Scientist: Our target is YdaF, a putative ribosomal N-acetyltransferase from Streptococcus: MTRAELPERLETERLVLRVRTVADVVDIFDYASRPEVSYPAGFHPVKSLEDEIYYLEHILPERNEKNNLPAGYGIVVKGTDKVIGSVDFPRRHEDDVLEIGYILHLDHWGLGYVPEAARTLIDLAFKELDLHKIELTCFGYNLQSQRVAEKLGFTLEARIRDRKDAQGNRCDDLRYGLLKSEWEVI

The starting design is a 67-residue minibinder: MSEEERFEEIYEEVKKEVLEGKPKTLTDAMRLAFKVARKFKSELSNNPERFLEFLKRLMKFLKELFS

Backbone model:
Amino acid sequence: MTRAELPERLETERLVLRVRTVADVVDIFDYASRPEVSYPAGFHPVKSLEDEIYYLEHILPERNEKNNLPAGYGIVVKGTDKVIGSVDFPRRHEDDVLEIGYILHLDHWGLGYVPEAARTLIDLAFKELDLHKIELTCFGYNLQSQRVAEKLGFTLEARIRDRKDAQGNRCDDLRYGLLKSEWEVI
Amino acid sequence: MSEEERFEEIYEEVKKEVLEGKPKTLTDAMRLAFKVARKFKSELSNNPERFLEFLKRLMKFLKELFS
């Protein structure tokens, strides 16, 4: 049974972070179907609207319930109703350790949206979910995600050499961690 | 105009734009269709169940173009 311990809606300076629904699937497809977005995020480009609907209605809720994960957030720029990405906790590693994940439409890269969204979620999660640590994984070729981890104060904890990505190509798997004690609360 | 009639009007506009755009692949056709449909998101989102049926119907049309 999944408990929702975080609000359904958050706001940042420029963004609204809110639960995604089937009404957003068109916006989600626009970014999740692009190889430039999907492969660094660890999945094949979405090829079917039906698959994305099934994911939102069935796969995500089941995953969250089984692993006691909070609901994830679509990223929306204030003043629009367009979902341009997501930030969530796709995995639980321990009772008090979650992994953060995010994805963003390539047209919105370079504007600092991911660090802004992730910082807000991380701050809330440490305060409300009694987390000890948040982890982040990205591929060695994903320089943008590495930069995000650095901007948020994550420490590189491991470089696992010569893993495979979703395309089957060899690449390093980088593991980052952020301790609650390192997050300068207040 | 009824909501049903408006959804139908939007559906026909999306089909028209896709055919005129001459997309080369199913993925390109889906991207074009959804770009056009995005213009009407506020109207389509007023009825989530009808919107889901709209999307399913649209996907069937797109798949048939490239089958």

How does it sit on the target?

Colleague: This helical binder starts without a reliable placement. All the structures and binding effects here are computed rather than measured, so they may be mistaken.

Scientist: Does changing binder methionine 59 to glutamate cost us any binding?

Colleague: No, it brings a large predicted gain. The binder now settles into place, with Glu59 on its third helix against target Ser48 and Leu49, hydrogen bonding to the backbone of Leu49 and Glu50. Backbone amides near the start of a helix suit a carboxylate, which probably anchors the binder. This mutant becomes the running best.

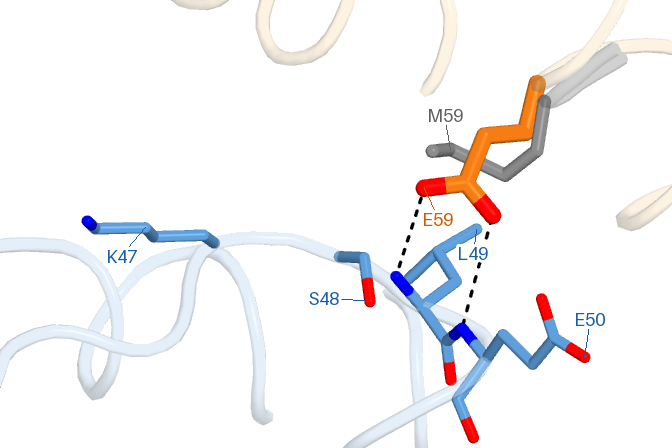
Methionine 59 to glutamate beside target Lys47, Ser48, Leu49 and Glu50, with the old side chain gray, the new one orange and target residues blue. The close-ups each come from a single predicted structure, whose polar contacts are dashed; the discussion ignores those that don't recur across predictions.

Scientist: Should I expect methionine 30 to threonine with arginine 38 to tyrosine to leave binding intact, or change it?

Colleague: Expect a change, much for the worse. Both sit on the second helix, where Met30 touches target Phe29 and Ser48, and Arg38 forms salt bridges with target Asp27 and Asp81. The mutant has no dependable placement. Losing the positive charge could explain that, but the two edits cannot be separated.

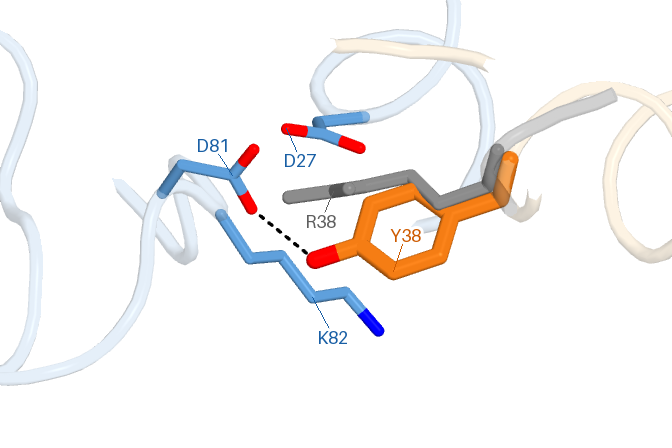
Arginine 38 to tyrosine, with target Asp27, Asp81 and Lys82.

Scientist: Say what phenylalanine 51 to tyrosine does to the interaction.

Colleague: It tightens the predicted interaction, and the edit stays. Either ring, on the third helix, rests against target Ala23. Elsewhere, binder Lys63 gains a salt bridge to target Glu50, but the local contacts don't explain why the hydroxyl helps.

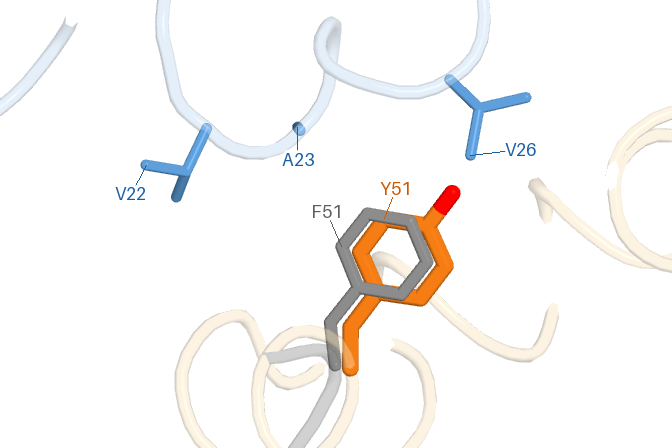
Phenylalanine 51 to tyrosine, with target Val22, Ala23 and Val26.

Scientist: Does arginine 31 to tyrosine weaken the interaction?

Colleague: No, the modelled interaction is essentially unaffected. This second-helix edit removes a positive charge near target Arg34 and adds packing against Phe29. It keeps a hydrogen bond to target Ser33 but loses the one to that residue's backbone, so the effects may cancel. The running best is unchanged.

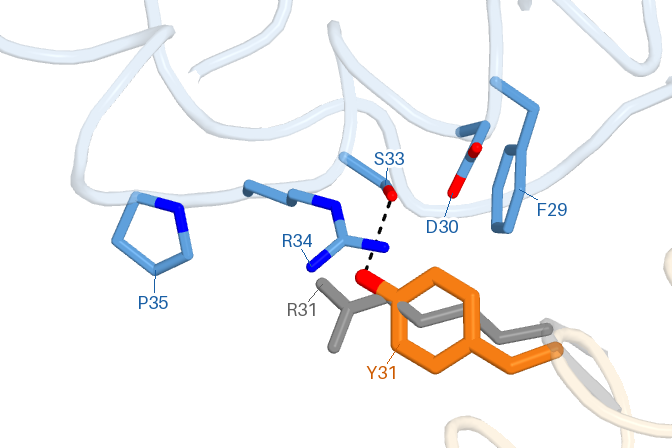
Arginine 31 to tyrosine, with target Phe29, Ser33 and Arg34.

Scientist: Choose one label for phenylalanine 34 to isoleucine with glutamate 59 to asparagine: beneficial, detrimental, or neutral.

Colleague: Detrimental, and strongly so in the prediction. In the running best, Phe34 on the second helix covers target Val26, Phe29 and Leu49, while Glu59 holds the target backbone. The mutant finds no settled position. Branched isoleucine may fit poorly, or the shorter, uncharged asparagine may fail as an anchor.

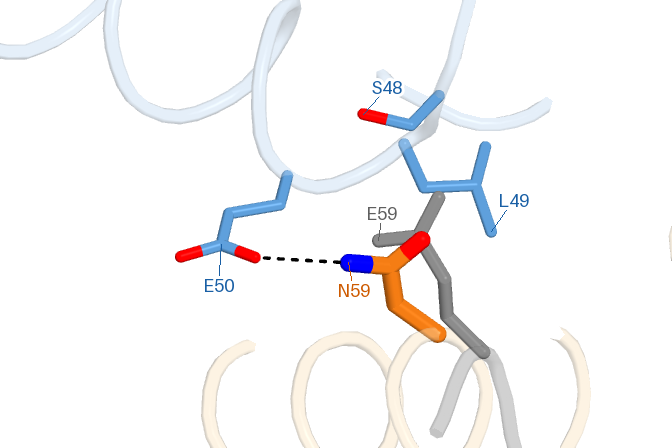
Glutamate 59 to asparagine, with target Ser48, Leu49 and Glu50.

Scientist: Does serine 45 to threonine cost us anything?

Colleague: No cost; predicted binding holds. Ser45, on the second helix, has no consistent partner, whereas threonine reaches target Ala23. Meanwhile binder Leu55 loses contact with target Val26, perhaps offsetting that. We keep serine.

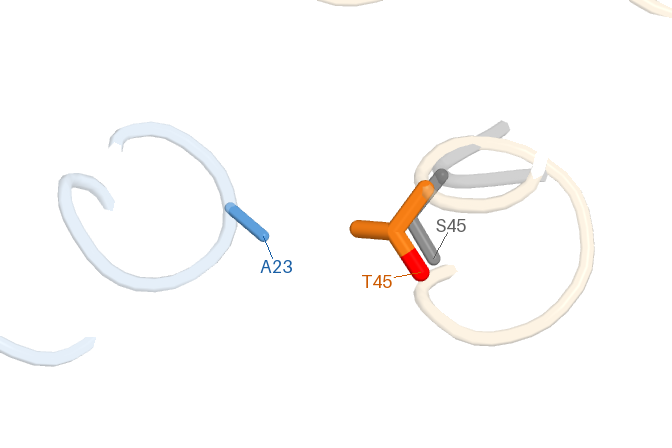
Serine 45 to threonine, with target Ala23.

Scientist: Should I expect glutamate 59 to leucine to leave binding intact, or change it?

Colleague: Expect it to get far worse. The binder no longer docks convincingly, even though leucine removes a negative charge near target Glu50. Like the original methionine, its side chain cannot replace glutamate's hydrogen bonds to the target backbone, which appear to outweigh that repulsion.

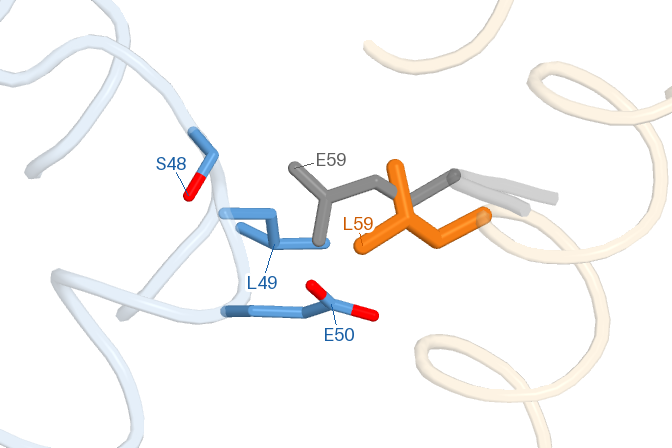
Glutamate 59 to leucine, with target Ser48, Leu49 and Glu50.

Scientist: Say what lysine 56 to tryptophan does to the interaction.

Colleague: It loosens the computed interaction. Lys56, on the third helix, makes no lasting target contact. Tryptophan reaches target Ile53, but the salt bridge from binder Lys63 to target Glu50 disappears. The bulky ring may disturb its surroundings more than its packing repays.

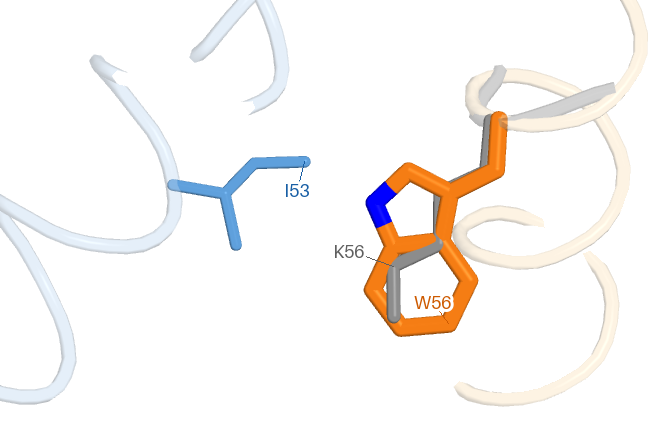
Lysine 56 to tryptophan, with target Ile53.

Scientist: Does arginine 38 to alanine weaken the interaction?

Colleague: Yes, it greatly weakens the predicted interaction. Arg38 pairs with target Asp27 and Asp81, hydrogen bonds to the Asp81 backbone and lies against Lys82. With alanine, the binder sits differently and this position meets target Ala23 instead. The long, positive side chain seems to set the binder's orientation.

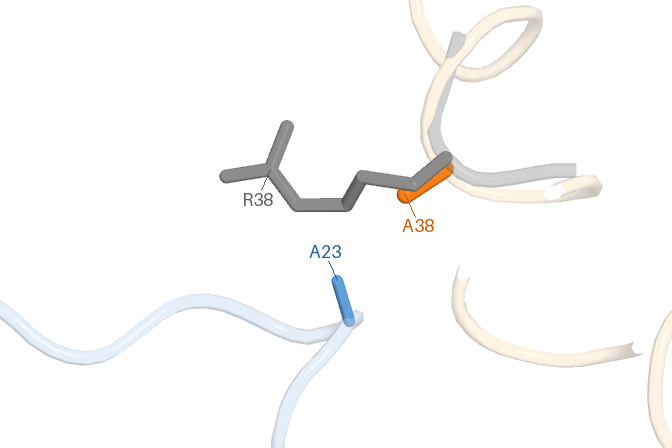
Arginine 38 to alanine, with target Ala23 and the old binder laid onto the new pose.

Scientist: Which label fits threonine 27 to methionine with arginine 31 to tyrosine: beneficial, detrimental, or neutral?

Colleague: Beneficial, by prediction. On the second helix, Met27 reaches target Phe29, where threonine has no stable contact. Tyr31 lies against target Phe29, Ser33 and Arg34 and keeps a hydrogen bond to Ser33. Since the tyrosine alone is neutral, methionine's longer nonpolar chain probably makes the difference, by itself or together with the ring. Both edits join the running best.

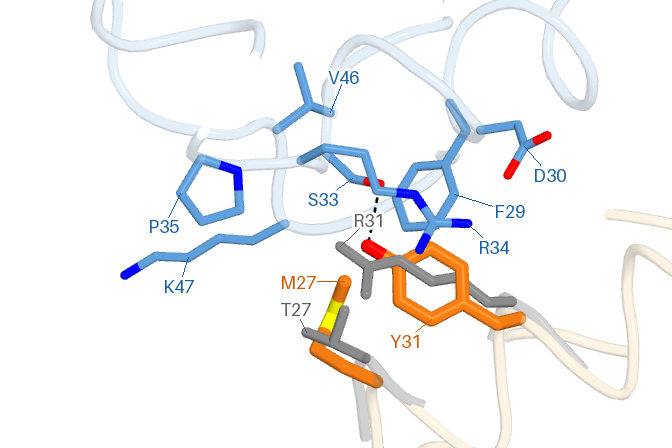
Threonine 27 to methionine and arginine 31 to tyrosine, with target Phe29, Ser33 and Arg34.

Scientist: Does methionine 30 to leucine with phenylalanine 34 to leucine cost us any binding?

Colleague: No, computed binding holds. Leu30 trades target Phe29 and Ser48 for Leu49, and Leu34 covers the same patch as phenylalanine, suggesting that a ring is optional there. Binder Tyr31 loses its packing against target Ser33. This mutant isn't carried forward.

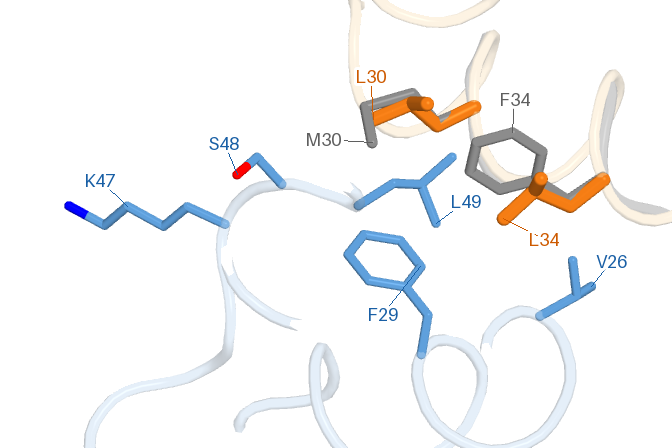
Methionine 30 to leucine and phenylalanine 34 to leucine, with target Val26, Phe29, Ser48 and Leu49.

Scientist: Should I expect serine 67 to alanine to leave binding intact, or change it?

Colleague: Expect it to stay intact. Neither residue at the binder's tail engages the target consistently. Elsewhere, binder Lys41 gains contact with target Ala23, while Tyr31's packing against target Ser33 and Lys63's salt bridge drop out. Serine stays.

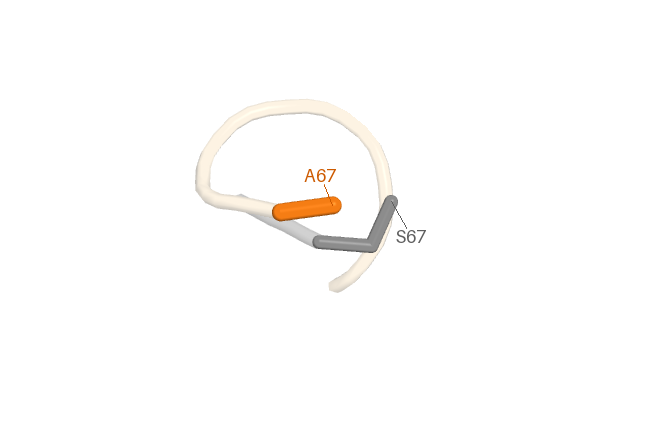
Serine 67 to alanine, with no target residue close enough to draw.

Scientist: Say what leucine 52 to valine with leucine 55 to glutamine does.

Colleague: It sharply loosens the modelled interaction. On the third helix, Val52 keeps target Val22 but loses Ile53, and Gln55 still meets target Val26 and Leu49. Binder Arg38 also loses its hydrogen bond to the backbone of target Asp81. Placing a polar amide against nonpolar side chains is a plausible cost, though this mutant doesn't isolate it.

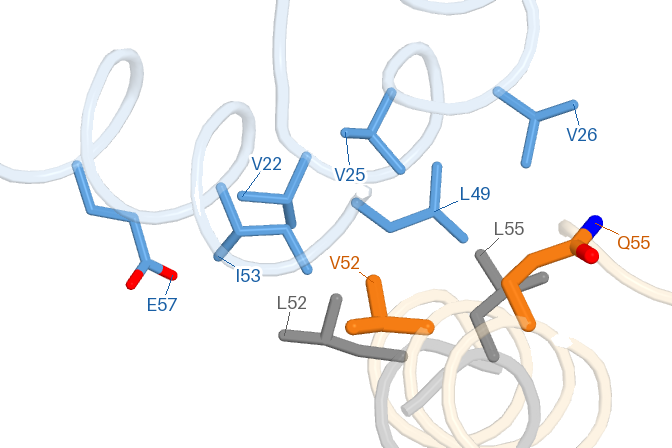
Leucine 52 to valine and leucine 55 to glutamine, with target Val22, Val26, Leu49 and Ile53.

Scientist: Does arginine 38 to histidine with leucine 55 to isoleucine weaken the interaction?

Colleague: Yes, predicted binding falls steeply. Histidine, shorter and mostly uncharged, hydrogen bonds to target Asp27 and touches Lys82 but forms neither of arginine's salt bridges. Ile55 keeps target Leu49 and loses Val26. Either loss could contribute, and the first echoes what happens with alanine at position 38.

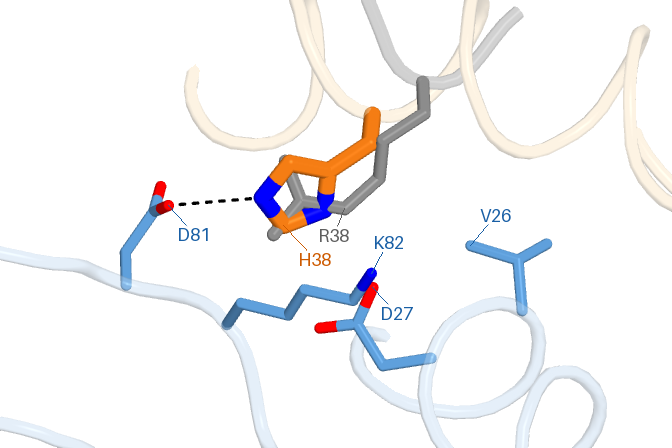
Arginine 38 to histidine, with target Val26, Asp27, Asp81 and Lys82.

Scientist: Choose a label for glutamate 3 to leucine with leucine 32 to valine: beneficial, detrimental, or neutral.

Colleague: Neutral, as modelled. These positions, on the first and second helices, have no regular target partner before or after, which probably explains their tolerance. Binder Tyr31 again loses packing against target Ser33 without evident cost. Neither edit is kept.

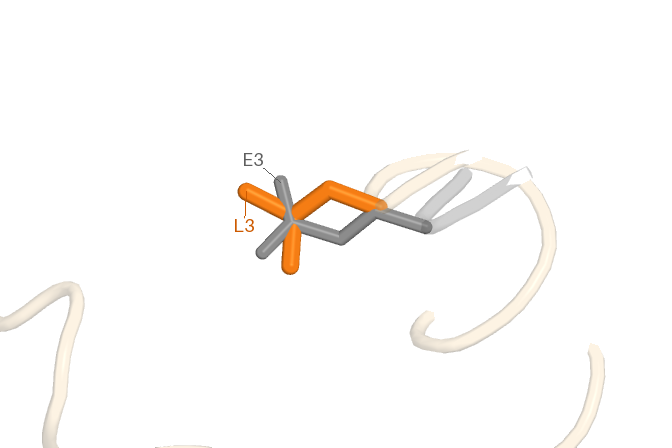
Glutamate 3 to leucine, with no target residue near enough to show.

Scientist: Does methionine 30 to phenylalanine cost us anything?

Colleague: No cost is predicted. The ring keeps contact with target Phe29 and gives up Ser48. The position seems to accept several sizeable nonpolar side chains, and methionine stays.

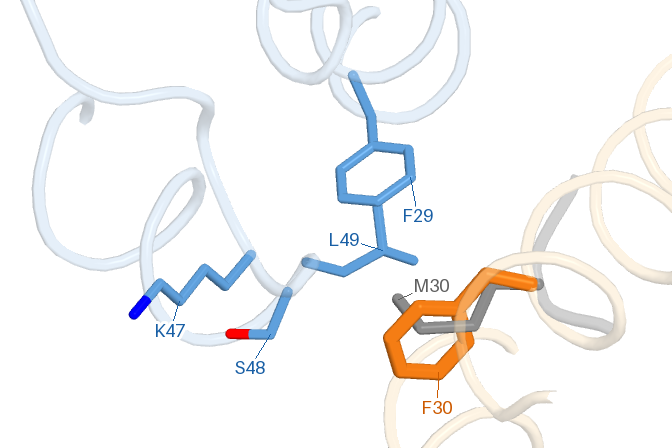
Methionine 30 to phenylalanine, with target Phe29, Lys47, Ser48 and Leu49.

Scientist: Should I expect phenylalanine 34 to leucine with leucine 52 to valine to leave binding intact, or change it?

Colleague: Expect a change for the better, and both edits are kept. Leu34 retains target Val26, Phe29 and Leu49, and Val52 retains target Val22 and Ile53. Binder Met30 now reaches target Leu49, and binder Lys41 and Ser45 reach target Ala23, although Tyr31's packing against target Ser33 and Lys63's salt bridge are lost. The smaller side chains may let the helices settle closer, but neither edit appears alone. Valine's acceptance here also points to Gln55 as the likelier problem in the earlier pairing.

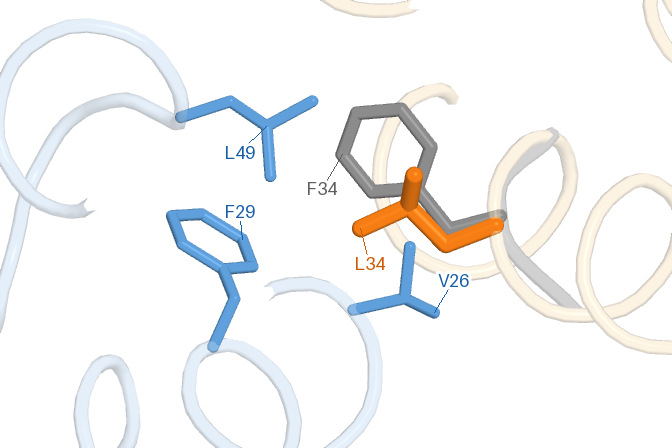
Phenylalanine 34 to leucine, with target Val26, Phe29 and Leu49.

Scientist: Which design is best overall?

Colleague: That last mutant: MSEEERFEEIYEEVKKEVLEGKPKTLMDAMYLALKVARKFKSELSNNPERYVEFLKRLEKFLKELFS

It carries Met27, Tyr31, Leu34, Tyr51, Val52 and Glu59. Its predicted binding is far better than the starting design's, with a confidently modelled interface.

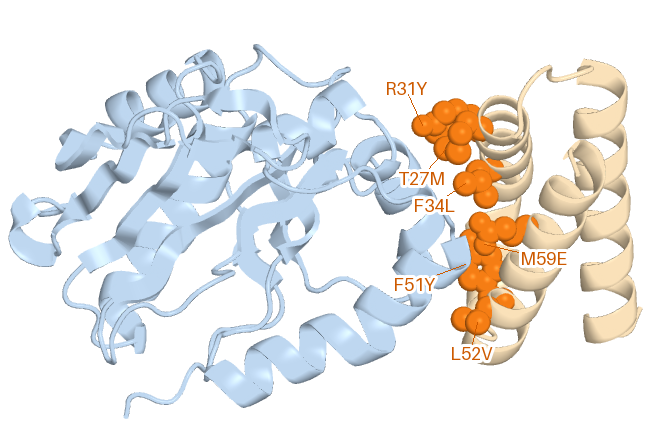
The final complex, with the target pale blue, the binder pale orange and side chains that differ from the start as orange spheres.

Scientist: So what does this target want from a binder?

Colleague: The predictions favor two polar anchors around a nonpolar center. Binder Glu59 accepts hydrogen bonds from the backbone of target Leu49 and Glu50, while binder Arg38 bridges target Asp27 and Asp81. Nearby, binder Lys41 pairs with target Asp24 and Asp27, though no edit tests it.

Between the anchors, they favor leucines at binder positions 34 and 55 against target Val26 and Leu49, together with Val52 against target Val22 and Ile53. Sizeable side chains at binder positions 27, 30 and 31 gather around target Phe29, and tyrosine suits position 51 beside target Ala23.

They argue against shortening or neutralizing either anchor, against tryptophan at 56 and, less certainly, against a polar residue at 55. Edits away from the interface offer little predicted benefit.